Q: The target is a bacterial RNA-binding S4 domain-containing protein.

Its sequence: MEIKLRDEYIKLGQALKAANLVDSGVMAKLVIQDGMVTVNGEVEYQRGKKLVDGDIVSLEGEIIKIVK

The starting antibody Fv: VH: QVQLVQSGAEVKKPGASVKVSCKASGYPVAVATIHWVRQAPGQGLEWMGRILMKNGDTKYAPRLQDRVTMTRDTSTSTVYMELSSLRSEDTAVYYCARLLQKLGILPIVWGQGTTVTVSS VL: DVVMTQSPLSLPVTLGQPASISCKSSQSIVQLDGVTQLNWFQQRPGQSPRRLIYKISNRDSGVPDRFSGSGSGTDFTLKISRVEAEDVGVYYCMQLLDSRMTFGQGTRLEIK

A model of the two together, with the target as the first chain:
Amino acid sequence: MEIKLRDEYIKLGQALKAANLVDSGVMAKLVIQDGMVTVNGEVEYQRGKKLVDGDIVSLEGEIIKIVK
Amino acid sequence: QVQLVQSGAEVKKPGASVKVSCKASGYPVAVATIHWVRQAPGQGLEWMGRILMKNGDTKYAPRLQDRVTMTRDTSTSTVYMELSSLRSEDTAVYYCARLLQKLGILPIVWGQGTTVTVSS
Amino acid sequence: DVVMTQSPLSLPVTLGQPASISCKSSQSIVQLDGVTQLNWFQQRPGQSPRRLIYKISNRDSGVPDRFSGSGSGTDFTLKISRVEAEDVGVYYCMQLLDSRMTFGQGTRLEIK
Repeated sequence: MEIKLRDEYIKLGQALKAANLVDSGVMAKLVIQDGMVTVNGEVEYQRGKKLVDGDIVSLEGEIIKIVK
Repeated sequence: QVQLVQSGAEVKKPGASVKVSCKASGYPVAVATIHWVRQAPGQGLEWMGRILMKNGDTKYAPRLQDRVTMTRDTSTSTVYMELSSLRSEDTAVYYCARLLQKLGILPIVWGQGTTVTVSS
Repeated sequence: DVVMTQSPLSLPVTLGQPASISCKSSQSIVQLDGVTQLNWFQQRPGQSPRRLIYKISNRDSGVPDRFSGSGSGTDFTLKISRVEAEDVGVYYCMQLLDSRMTFGQGTRLEIK
């Protein structure tokens, strides 16, 4: 799945919502803080992590690619 | 903790349909990715497809895509796999499985399996 | 579609001896983030599959250290350093590229 940037970046929590992998910011925060999300293969704990072109996010085997 | 509990065994005639349920529990169920895998007697594991609990998005194995339908009910945290136009070769144990990602690891939790027998 | 090919399909082994199982993918299974989700499962008679190895070489919790995984690219190997009677069963490799599971045909390990 690809998420196209509208701005210079998208925050990790926003990307998960835009990909419809979580239904709320509360759920995004929860899964991120529980270590269930990776960015570029590394566990990410920050809901506000800024994602740019080429960044790869995973949650439970689903992959999101950020594209400009 | 994380559990997948499936519906009971089924006996069907050729041409019928079967619908197997898989109730997911354990936090957080709302983001679960549920896969279906079957195993015919004496055969290997065959992936059938997967469904996302959150939005109901599906991917199906090409061999089965014309006969398989996966749905979910978020209020009961249950997914369903329906296989139509049953044939004797559809006799198998049907498993649901969750890929539970934590700390960059993808542990797999399996349901107990549901035996479906297709015979005339 | 990714095809996973195992060899051998039948593996008779003497107790206490090593065993080795090969798994080859029809194409690269490296994800966009550089991760390779190559798994090994054990299935004992009458039981659900149990994961042994994840991400090529990491043992799952509770898996004895006599099990090891290795490989890269399209070629992967599961090794058992000393086969025990409880190791009887069928072994599968599995990959997860693009949220699709693909299993090898299985390798039946038997004590001879």

A: Every structure and every effect on binding described here is computed rather than measured.

Q: Numbering sequentially along each chain, with H: for heavy, L: for light and no prefix for the target, what does H:R50G do?

A: H:R50, in CDR-H2, forms a salt bridge with E62. With glycine there, computed binding goes down sharply. No reliable pose emerges, probably because E62 loses its positive partner.

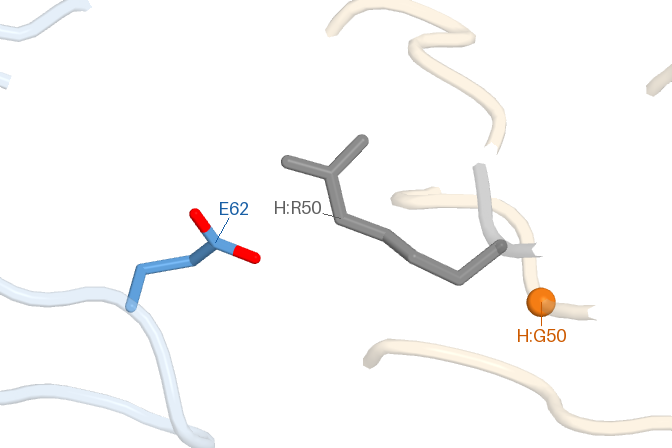
H:R50G beside E62, with the old side chain gray, the new one orange and target residues blue. Here and below, any dashes link polar atoms that lie close in one sampled model; the text follows the consensus of the predictions, so the two can differ.

Q: In CDR-H3, H:Q101 hydrogen-bonds to the M36 and S58 backbones and the S58 side chain, and rests against L59 and E60. What about H:Q101K?

A: That candidate is a far poorer predicted binder, and its placement is uncertain. Glutamine's amide both donates and accepts hydrogen bonds, whereas lysine only donates and adds a charge, which may not suit this site.

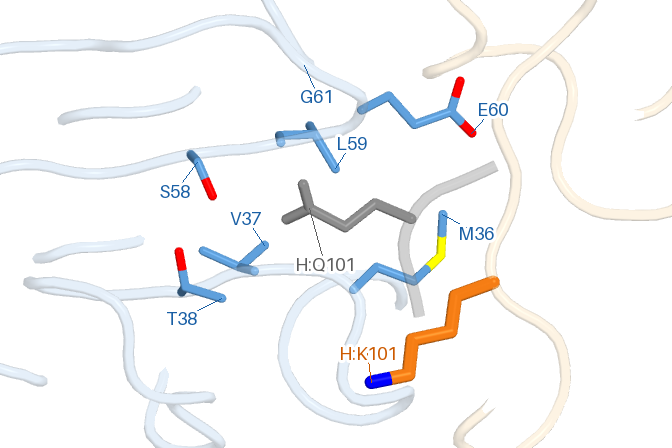
H:Q101K laid onto the earlier design's pose, near M36, S58, L59 and E60.

Q: And H:Q101N, at the same hydrogen-bonding position?

A: It is predicted to bind worse. Asparagine only grazes G35, M36, T38, S58 and E60. Elsewhere, H:L103 meets Y45 and L:L32 leaves K65. Being a carbon shorter, the side chain probably cannot bring its amide to the same partners.

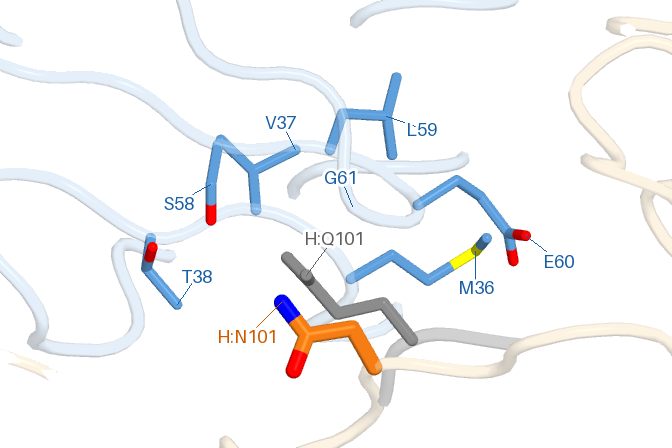
H:Q101N with M36, T38, S58 and E60.

Q: What happens with H:Y27R and H:L99A together?

A: H:Y27 in CDR-H1 lies against L30, and H:L99 in CDR-H3 just brushes E60. Computed binding goes down. The arginine scarcely reaches L30, and the alanine skims E60 and G61. H:V31 loses target V31 and H:K54 loses L21 and V22, though L:S99 gains a hydrogen bond to the G61 backbone. Looser packing may be responsible, but neither swap can be singled out.

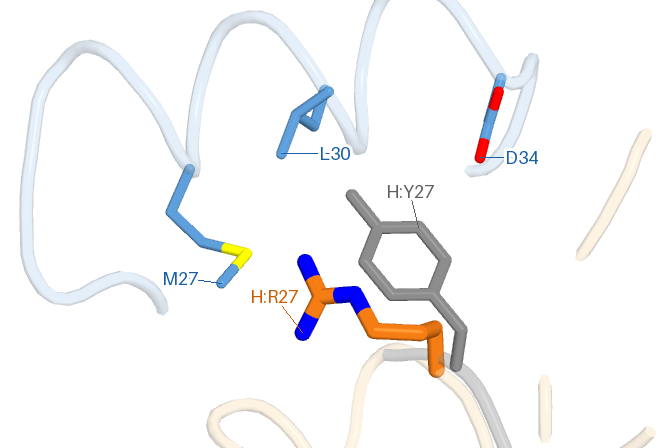
H:Y27R near M27, L30 and D34.

Q: Suppose that leucine at the edge of E60 changes alone, as H:L99K?

A: The candidate is predicted to bind much worse, with no dependable pose. The leucine's faint target contact doesn't explain this; perhaps it supports the loop's shape in a way a charged residue cannot.

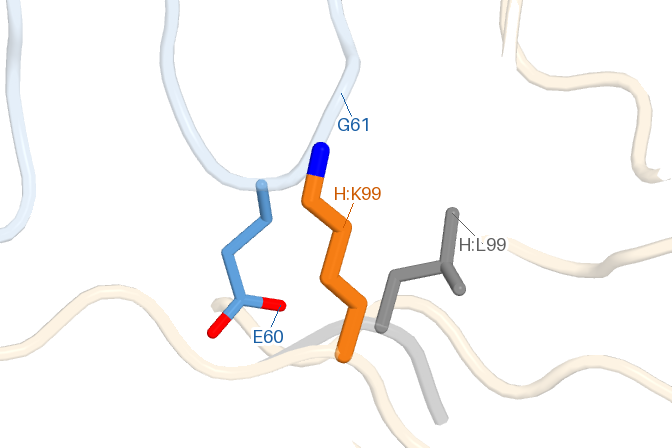
H:L99K beside E60 and G61.

Q: How does H:T33H fare alongside L:S99Y?

A: H:T33 in CDR-H1 hydrogen-bonds to E60 through its own backbone and also bonds to the E60 backbone. L:S99 in CDR-L3 hydrogen-bonds to E62. Replacing both gives a much poorer predicted binder that cannot be placed reliably. Either ring might crowd a spot where a small polar residue fits.

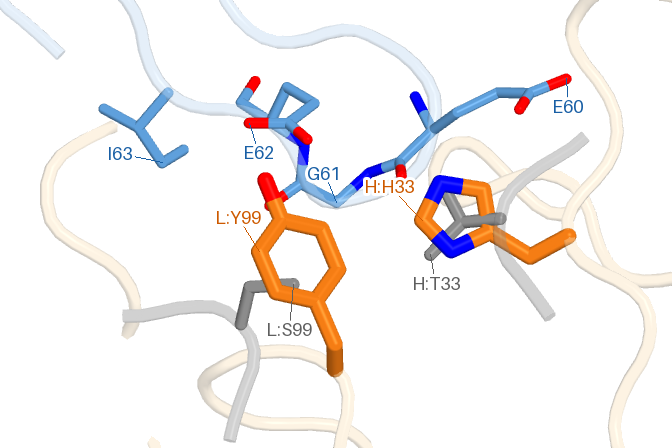
L:S99Y and H:T33H around E60, G61, E62 and I63.

Q: What about H:L99D with L:S99G, changing the leucine that brushes E60 and the serine bonded to E62?

A: Computed binding goes down steeply, and the pose is unresolved. Aspartate could repel E60, while glycine has no hydroxyl to offer E62. Either or both may matter.

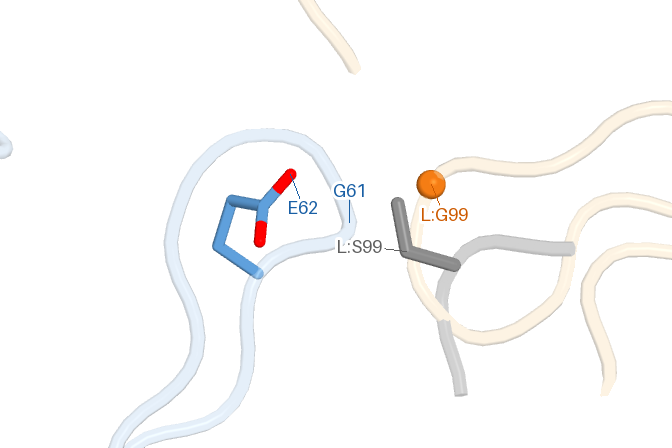
L:S99G next to G61 and E62.

Q: In CDR-L1, L:Q31 makes only glancing contact with I63. What does L:Q31M do?

A: It makes a poorer predicted binder. Methionine does settle against I63, and H:Q101 adds packing with S58 and a hydrogen bond to the G61 backbone, so the contacts don't account for the decline.

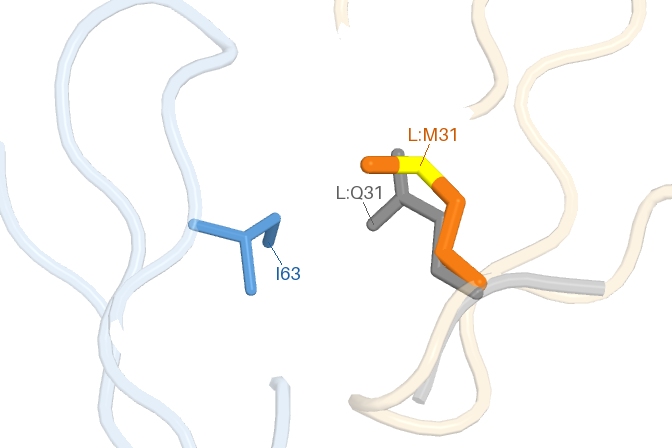
L:Q31M beside I63.

Q: In CDR-H1, H:V31 sits against the target's helical M27 and V31. And H:V31I?

A: Computed binding is about level, so the valine stays. Isoleucine contacts V22, M27, L59 and E60, apparently trading one packing arrangement for a comparable one.

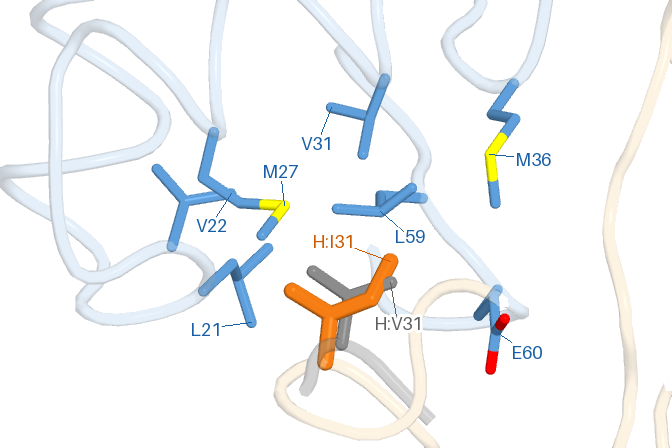
H:V31I among target residues V22, M27, V31, L59 and E60.

Q: What comes of pairing H:R98A with L:L32N?

A: H:R98 in CDR-H3 forms a salt bridge with E60, and L:L32 in CDR-L1 leans on I56 and K65. This candidate is predicted to bind far worse and has no trustworthy pose. Losing the charge pair, the hydrophobic contact or both could be the cause.

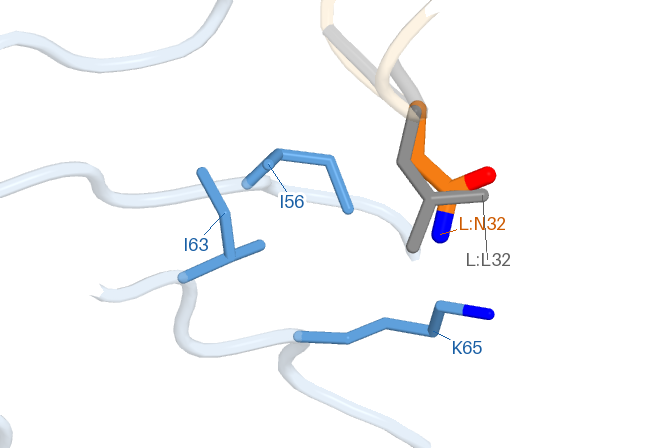
L:L32N near I56, I63 and K65.

Q: H:K102 in CDR-H3 lightly touches D34, G35 and M36. How does H:K102R compare?

A: It is predicted to bind about as well, and is not kept. Arginine skims the same residues, so the two positive side chains seem interchangeable here.

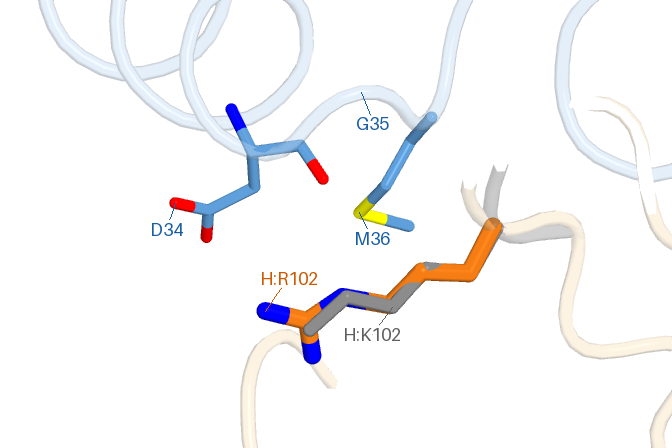
H:K102R alongside D34, G35 and M36.

Q: And H:A32H, where the CDR-H1 alanine just reaches E60?

A: Computed binding goes down. Histidine also hardly touches E60, while H:P28 loses M36 and H:V31 loses target M27 and V31. L:S99 gains a hydrogen bond to the G61 backbone. The bulkier side chain may push CDR-H1 off its hydrophobic patch.

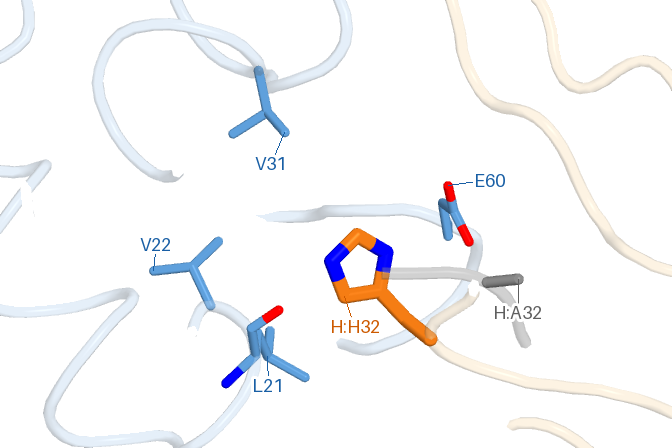
H:A32H with target residues L21, V22, V31 and E60.

Q: L:D33 in CDR-L1 lies against N40, G41 and I56. What does L:D33F do?

A: The result is a far poorer predicted binder, with no settled pose. A large nonpolar ring may not fit beside the target loop holding N40 and G41.

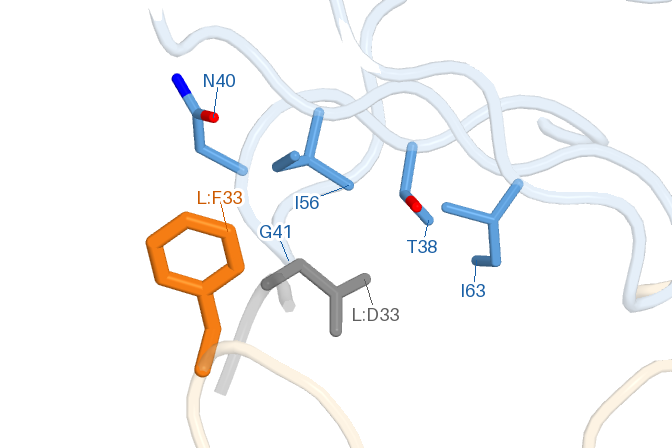
L:D33F near N40, G41 and I56.

Q: H:L52 in CDR-H2 rests on E62. What about H:L52I?

A: Computed binding goes up, and this candidate replaces the starting sequence as the working design. Isoleucine keeps E62 and also reaches L21. H:Q101 adds packing with S58 and a hydrogen bond to the G61 backbone, while H:T33 loses its bond to the E60 backbone. Branching closer to the backbone probably positions the side chain better against hydrophobic L21.

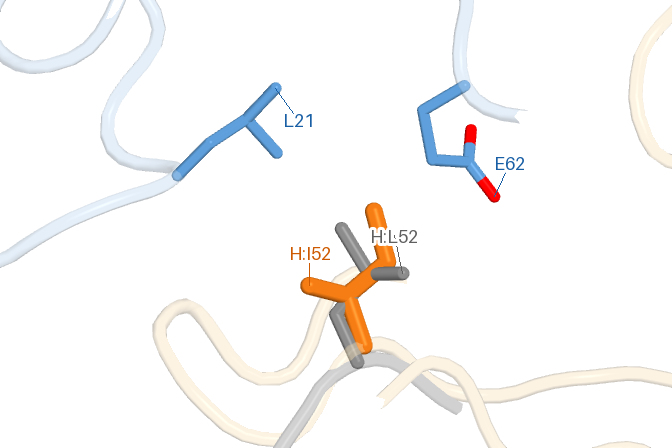
H:L52I with L21 and E62.

Q: In CDR-H3, H:L103 shares a backbone-to-backbone hydrogen bond with G35. How does H:L103G affect the working design?

A: Computed binding is essentially unchanged, and the leucine stays. Glycine keeps the bond, although H:Q101 loses its packing against S58, L59 and E60. The position seems to contribute mainly through its backbone.

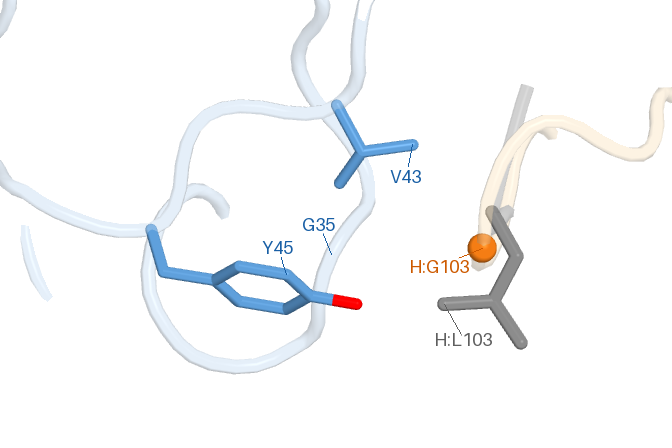
H:L103G near G35, V43 and Y45.

Q: H:P28 in CDR-H1 contacts M36. What happens with H:P28F?

A: It gives a better predicted binder and joins H:L52I in the working design. Phenylalanine spreads across M27, L30, V31, D34 and M36. H:Y27 shifts from L30 to M36, and the H:Q101 backbone gains a hydrogen bond to E60. The ring likely covers this largely hydrophobic helix face more fully than proline can.

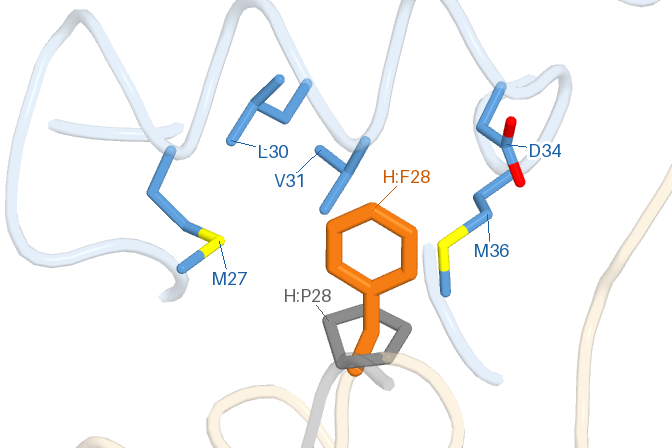
H:P28F with M27, L30, V31, D34 and M36 of the target.

Q: And H:K54A together with H:P107E?

A: In the working design, H:K54 of CDR-H2 hydrogen-bonds to N20 and lies along L21, V22 and D23. H:P107 of CDR-H3 has no consistent target contact. The candidate is predicted to bind better, so both swaps are kept. Alanine touches only L21, and the glutamate finds no steady partner on the target. H:L106 gains packing against E60, while H:Q101 loses its S58 packing and its hydrogen bonds with E60. These contacts don't readily explain the gain, and neither swap can be credited alone.

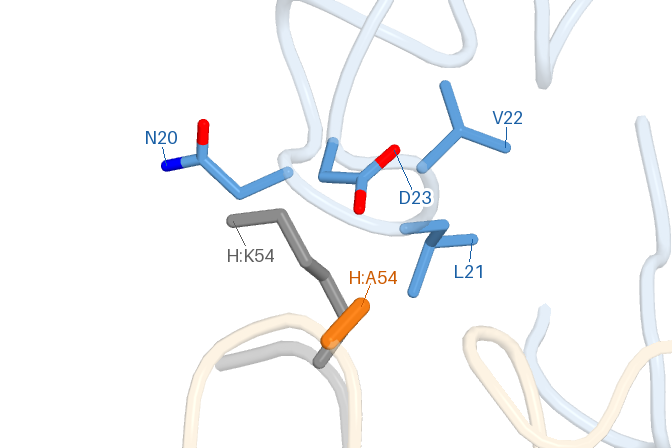
H:K54A beside N20, L21, V22 and D23.

Q: Which design comes out best overall?

A: The one carrying H:P28F, H:L52I, H:K54A and H:P107E. It is a far better predicted binder than the start, and its interface is modelled with confidence.

Its sequence: VH: QVQLVQSGAEVKKPGASVKVSCKASGYFVAVATIHWVRQAPGQGLEWMGRIIMANGDTKYAPRLQDRVTMTRDTSTSTVYMELSSLRSEDTAVYYCARLLQKLGILEIVWGQGTTVTVSS VL: DVVMTQSPLSLPVTLGQPASISCKSSQSIVQLDGVTQLNWFQQRPGQSPRRLIYKISNRDSGVPDRFSGSGSGTDFTLKISRVEAEDVGVYYCMQLLDSRMTFGQGTRLEIK

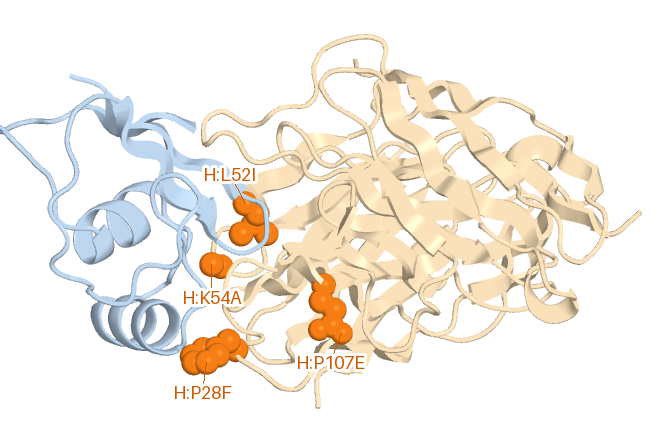
The whole final complex, with the target pale blue, the binder pale orange and side chains that differ from the start as orange spheres.

Q: So what does this target want from a binder?

A: The predictions favor positive partners for its acidic residues, H:R50 for E62 and probably H:R98 for E60, with small hydrogen-bonding residues at H:T33 and L:S99 nearby. They favor glutamine at H:Q101, whose amide reaches M36 and S58, while H:L103 meets G35 through its backbone.

Around that polar center, they favor hydrophobic cover: an aromatic H:F28 on the helix face, valine or isoleucine at H:V31, and H:I52 against L21. In the final model, H:Y27 and H:K102 also engage D34, and L:L32 covers I56 and K65. H:A54 and H:E107 are supported only as a pair.

The predictions argue against removing the salt bridges, placing charge at H:L99, or putting bulky rings at H:A32 or L:D33. As L:Q31M shows, extra contact alone need not raise computed binding.